Side-chain swaps in an antibody Fv designed against a clostridial eL8/eL30/eS12/Gadd45 domain protein

The modelled antibody Fv covered a surface of helices, strands and loops on its target, a ribosomal protein eL8/eL30/eS12/Gadd45 domain-containing protein from Clostridia. All structures and binding changes described here were computational predictions, not experimental observations.

Target sequence: MENDKALSMLGICRRAGKLSCGHDAAQTAIKHGHAMLCLLSSDASERLCEEFERACSSEGRSVPLIKTGYTMQEIGHATSLRSAVLTVDDRGLASRIQTILNIAYGEDNV

Starting Fv: VH: QVQLVQSGAEVKKPGASVKVSCKAFGYTFTDFFIHWVRQAPGQGLEWVGWIKTFDGNTNYAQKFQGRVTMTRDTSISTAYMELSRLRSDDTAVYYCARAPPIAPGLDIWGQGTMVTVSS VL: DIQMTQSPSSVSASVGDRVTIACRASESVVRFLNWYQQRPGKAPQLLIYAAKNLRSGVPSRFSGSGSGTDFTLTINSLQPEDFATYYCQQNSSTRFTFGGGTKLEIK

Binder residues are marked HC (heavy chain) or LC (light chain), and unmarked residues belong to the target. Numbering is sequential along each chain and follows no antibody scheme. Each step was compared with the parent sequence, meaning the best design up to that point.

Step 1. When LC phenylalanine 32 to isoleucine was engineered into the binder, the target was predicted to find it a far looser partner. This CDR-L1 ring had rested against Leu40, Cys49, Leu65 and Lys67. The variant could not be placed reliably, but a short, branched side chain probably covered that largely nonpolar patch poorly. Phenylalanine was retained.

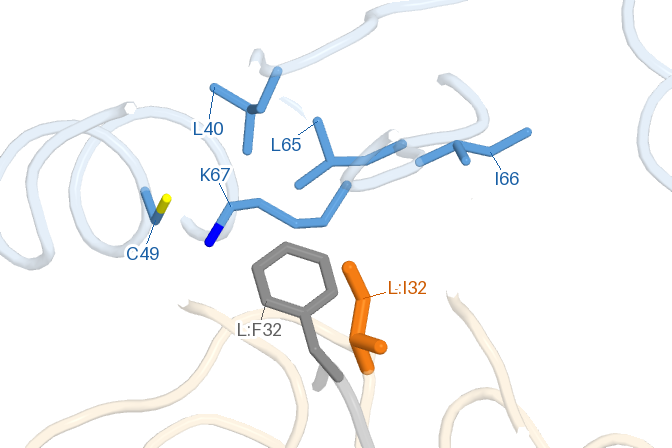
LC phenylalanine 32 to isoleucine beside Leu40, Cys49, Leu65 and Lys67, with the old side chain gray, the new one orange and target residues blue. Here and below, any dashes link polar atoms that lie close in one sampled model; the text goes by what most predictions agree on, which may be fewer bonds.

Step 2. Predicted binding by the LC arginine 31 to glutamate variant trailed that of the parent sequence. The CDR-L1 arginine had formed a salt bridge with Glu53. No dependable model of the new complex emerged, although reversing the charge presumably turned attraction into repulsion. The swap was dropped.

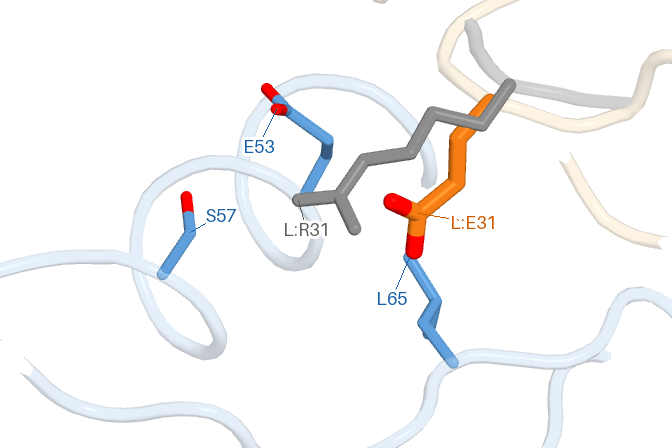
LC arginine 31 to glutamate, with Glu53, Ser57 and Leu65.

Step 3. Once HC proline 104 to isoleucine was introduced, the computed interaction was undermined. This CDR-H3 proline had only grazed Lys67, and the variant's placement was uncertain, so contacts did not explain the loss. Its rigid ring may have helped shape the loop. Proline stayed.

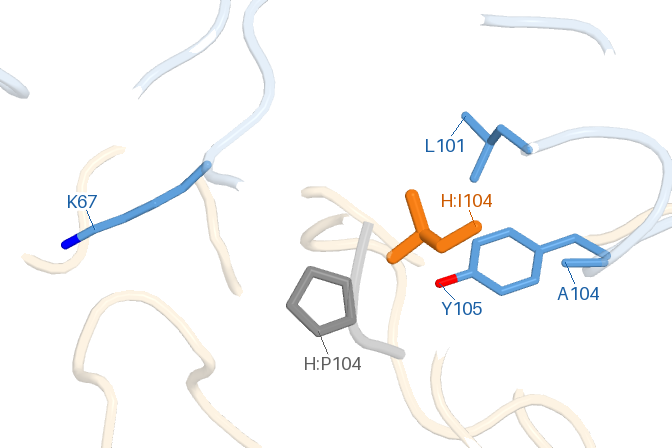
HC proline 104 to isoleucine, overlaid on the parent's pose, with Lys67, Leu101, Ala104 and Tyr105.

Step 4. The LC phenylalanine 32 to tyrosine variant showed greatly reduced predicted binding. Tyrosine added only a hydroxyl to the ring that had met Leu40, Cys49, Leu65 and Lys67. Burying that polar group without a partner could have been costly, though there was no trustworthy structure to confirm this. The swap was rejected.

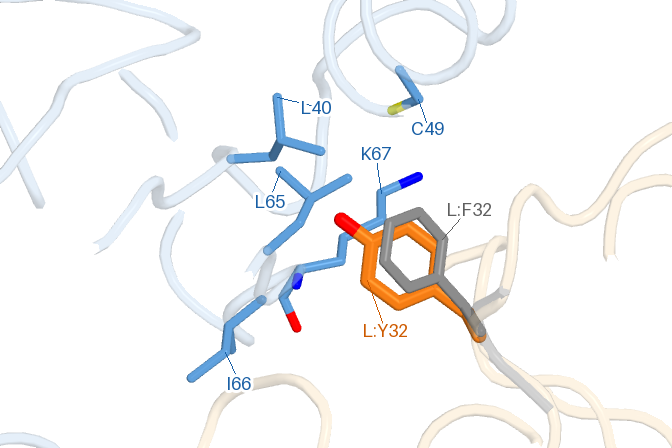
LC phenylalanine 32 to tyrosine, overlaid on the parent's pose, with Leu40, Cys49, Leu65 and Lys67.

Step 5. With LC arginine 55 to tryptophan in place, modelled binding fell sharply. The CDR-L2 arginine had lain against Tyr105, as had framework residues LC Leu46 and LC Tyr49. The variant took up no well-defined position, perhaps because a rigid indole fitted these close surroundings less well than flexible arginine. Arginine was kept.

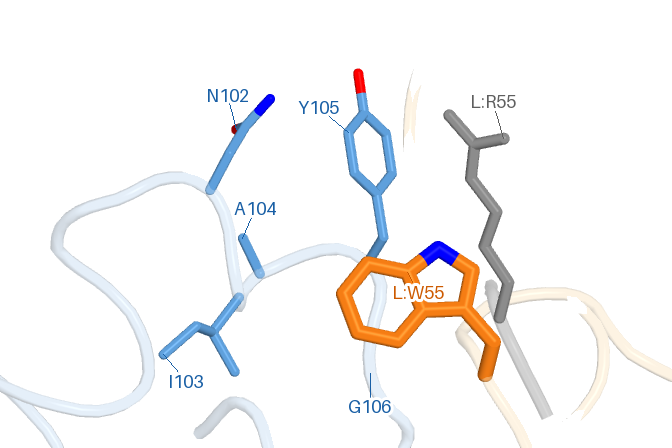
LC arginine 55 to tryptophan, with target residues Asn102 through Gly106.

Step 6. The binder with LC glutamate 27 to lysine and LC phenylalanine 32 to tryptophan was expected to bind less avidly than the parent sequence. The first swap removed a negative charge near Glu46, in principle a relief, while the second enlarged the ring facing Leu65 and Lys67. The new contacts could not be established, and neither swap could be blamed individually. Both were set aside.

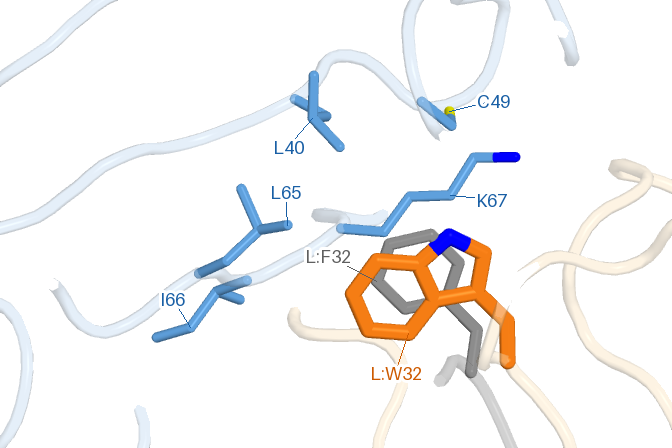
LC phenylalanine 32 to tryptophan, with Leu40, Cys49, Leu65 and Lys67.

Step 7. When HC aspartate 55 to asparagine was built in, the binder became a tighter predicted partner for the target. The CDR-H2 aspartate had sat near the similarly charged Glu74, whereas the neutral amide hydrogen-bonded to it, probably replacing repulsion with attraction at almost constant size. Nearby, HC Phe33 gained contact with Tyr70 and HC Phe54 with Leu7, while HC Asp31 traded its salt bridge with Lys5 for a hydrogen bond to that residue's backbone. This variant became the parent sequence.

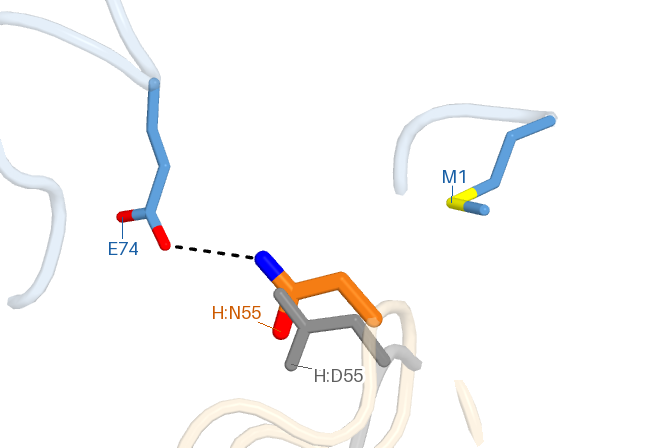
HC aspartate 55 to asparagine, with Met1 and Glu74.

Step 8. Computed binding by the LC arginine 55 to glutamine variant fell short of that of the parent sequence. Neither side chain touched the target consistently in this comparison, and HC Asp31 regained its salt bridge with Lys5, so the contacts left the decline unexplained. Arginine remained.

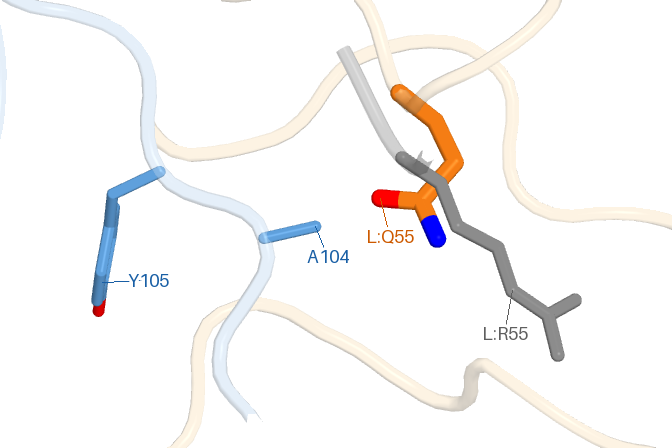
LC arginine 55 to glutamine, with Ala104 and Tyr105.

Step 9. Once LC phenylalanine 32 to methionine was introduced, the predicted interaction was weakened. Methionine still reached Lys67 but lost Leu40, Cys49 and Leu65, suggesting that a slender chain could not replace a broad ring. A new hydrogen bond from HC Arg98 to the Ala104 backbone apparently did not compensate. The swap was discarded.

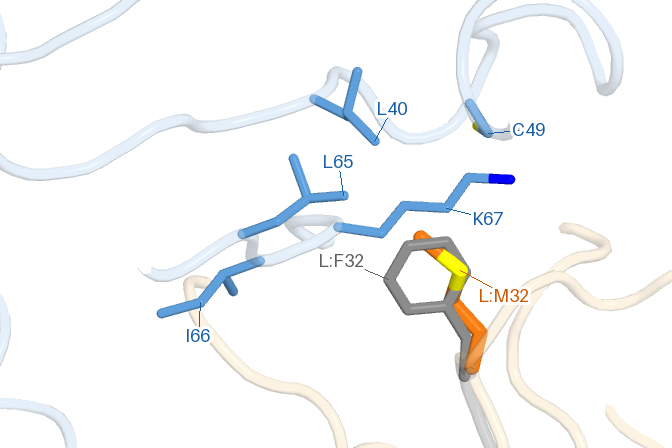
LC phenylalanine 32 to methionine, with Leu40, Cys49, Leu65 and Lys67.

Step 10. The variant combining HC glycine 105 to isoleucine with LC serine 92 to glycine showed reduced modelled binding. HC position 105, in CDR-H3, made no lasting target contact before or after, and LC position 92, in CDR-L3, kept its backbone hydrogen bond to Lys67. HC Pro104 gained contact with Thr68, while HC Phe33 lost Tyr70. Removing one glycine and adding another may have altered loop flexibility, but the effects were not separated. Neither swap was kept.

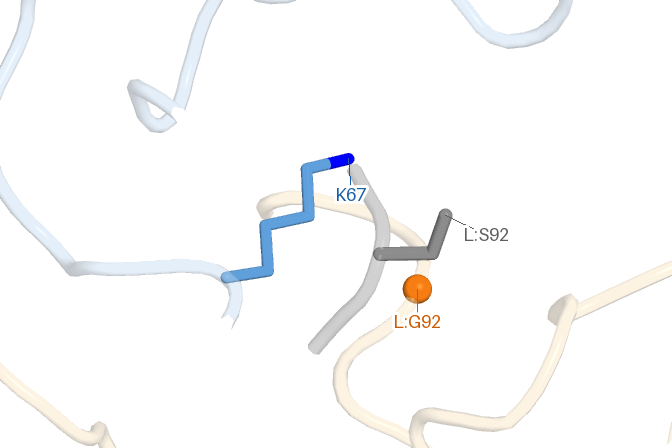
LC serine 92 to glycine, with Lys67.

Step 11. With HC phenylalanine 54 to tyrosine in place, predicted binding stayed about level. The CDR-H2 phenylalanine had nestled against Asp4, Leu7, Tyr70 and Glu74, whereas tyrosine hydrogen-bonded to Glu74 instead. The polar gain seemingly offset the lost packing. The parent sequence was unchanged.

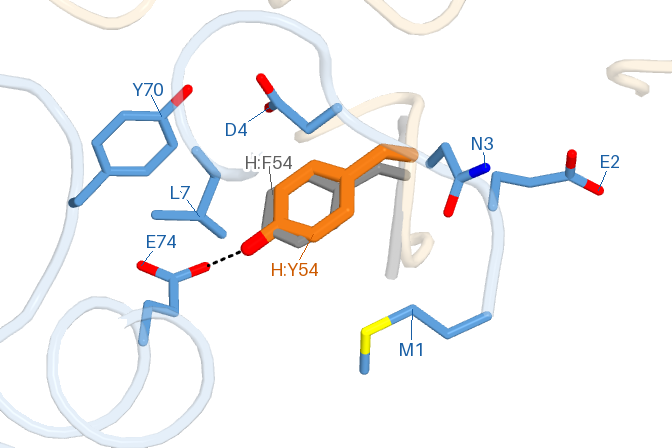
HC phenylalanine 54 to tyrosine, with Asp4, Leu7, Tyr70 and Glu74.

Step 12. The binder with LC serine 28 to aspartate was expected to bind less avidly than the parent sequence. The CDR-L1 serine had hydrogen-bonded to Glu50. Aspartate still touched Glu50 but lost that bond and brought a negative charge close to both Glu46 and Glu50, a likely source of repulsion. HC Phe54 also lost contact with Leu7. Serine was retained.

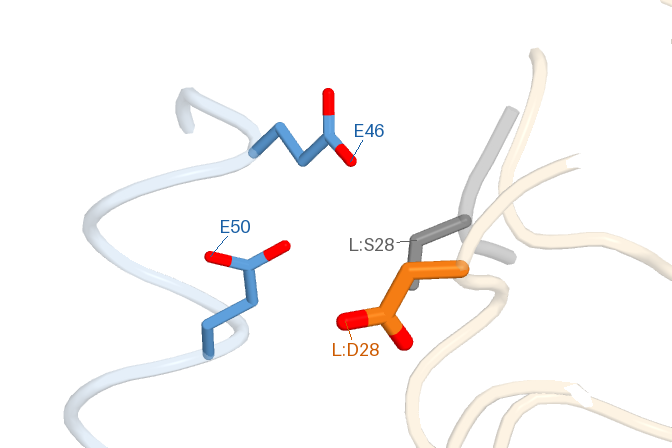
LC serine 28 to aspartate, with Glu46 and Glu50.

Step 13. When HC threonine 30 to lysine and LC phenylalanine 32 to tryptophan were engineered in together, the target was predicted to find the binder a tighter partner. In CDR-H1, threonine had scarcely reached Asp4, whereas the longer lysine hydrogen-bonded to the Asn3 backbone. Tryptophan kept Leu65 and Lys67 but gave up Leu40 and Cys49. Elsewhere, HC Asn57 gained a hydrogen bond to Glu74, and LC Ser28 gained one to Glu46, along with packing. Tryptophan had also been present in the unfavorable pair of step 6, which hinted at a contribution from the lysine, but the parents differed and neither swap was tested alone. Both were carried forward.

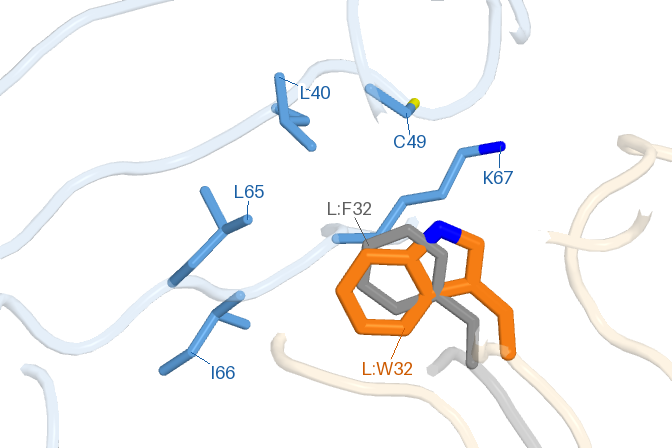
LC phenylalanine 32 to tryptophan, with Leu40, Cys49, Leu65 and Lys67.

Step 14. Predicted binding by the HC arginine 98 to tyrosine variant lagged far behind that of the parent sequence. The arginine, at the base of CDR-H3, had only brushed Ile103 and Ala104, too little to explain so large a loss. The variant could not be positioned with confidence, and a role for arginine in supporting the loop remained conjecture. The swap was dropped.

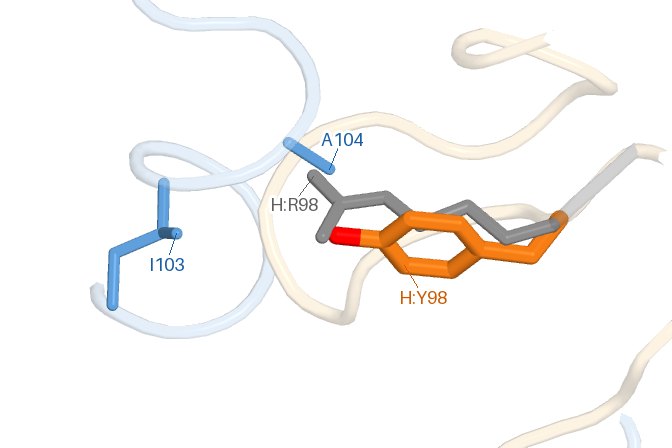
HC arginine 98 to tyrosine, overlaid on the parent's pose, with Ile103 and Ala104.

Step 15. Once HC proline 100 to histidine was introduced, the computed interaction was strengthened. The CDR-H3 proline had contacted Ala104 and Tyr105, whereas histidine lay against Ile100 and Ala104. HC Phe32 also gained contact with Ala104, and HC Ala103 with Tyr105, suggesting a closer fit along this target helix. The swap was kept.

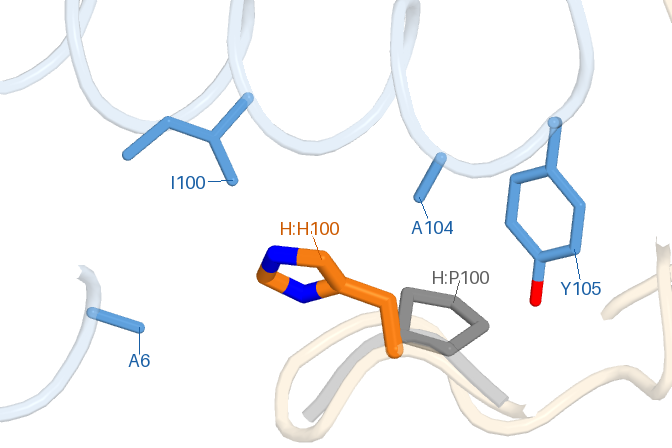
HC proline 100 to histidine, with Ala6, Ile100, Ala104 and Tyr105.

The best design overall combined HC threonine 30 to lysine, HC aspartate 55 to asparagine, HC proline 100 to histidine and LC phenylalanine 32 to tryptophan. Its interface was modelled with confidence, and its predicted binding was far better than that of the starting Fv.

Final Fv: VH: QVQLVQSGAEVKKPGASVKVSCKAFGYTFKDFFIHWVRQAPGQGLEWVGWIKTFNGNTNYAQKFQGRVTMTRDTSISTAYMELSRLRSDDTAVYYCARAHPIAPGLDIWGQGTMVTVSS VL: DIQMTQSPSSVSASVGDRVTIACRASESVVRWLNWYQQRPGKAPQLLIYAAKNLRSGVPSRFSGSGSGTDFTLTINSLQPEDFATYYCQQNSSTRFTFGGGTKLEIK

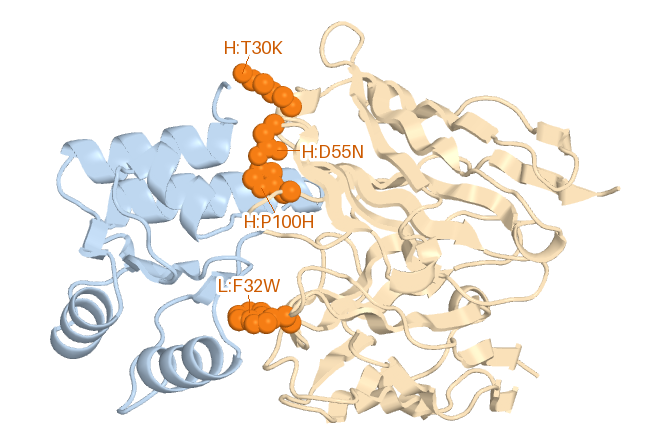
The whole final complex, with the target pale blue, the binder pale orange and side chains differing from the start as orange spheres.

Opposite the target's acidic residues, the predictions favored neutral hydrogen-bond donors or positive side chains: LC Ser28 at Glu46 and Glu50, LC Arg31 at Glu53, and HC Asn55, alongside the unvaried HC Lys52, at Glu74. HC Lys30, which formed a salt bridge with Glu2 in the final model, fitted this pattern. Acidic side chains at LC 28, LC 31 and HC 55 were disfavored.

For packing, the predictions favored phenylalanine at LC 32 over Leu65 and Lys67, or tryptophan when accompanied by HC Lys30, while HC 54 accepted phenylalanine or tyrosine. The helix bearing Ile100, Ala104 and Tyr105 was best served by histidine at HC 100 and arginine at LC 55. The predictions argued against isoleucine, methionine or tyrosine at LC 32, against tryptophan or glutamine at LC 55, and against treating HC Arg98 and HC Pro104 as dispensable merely because they made little contact with the target.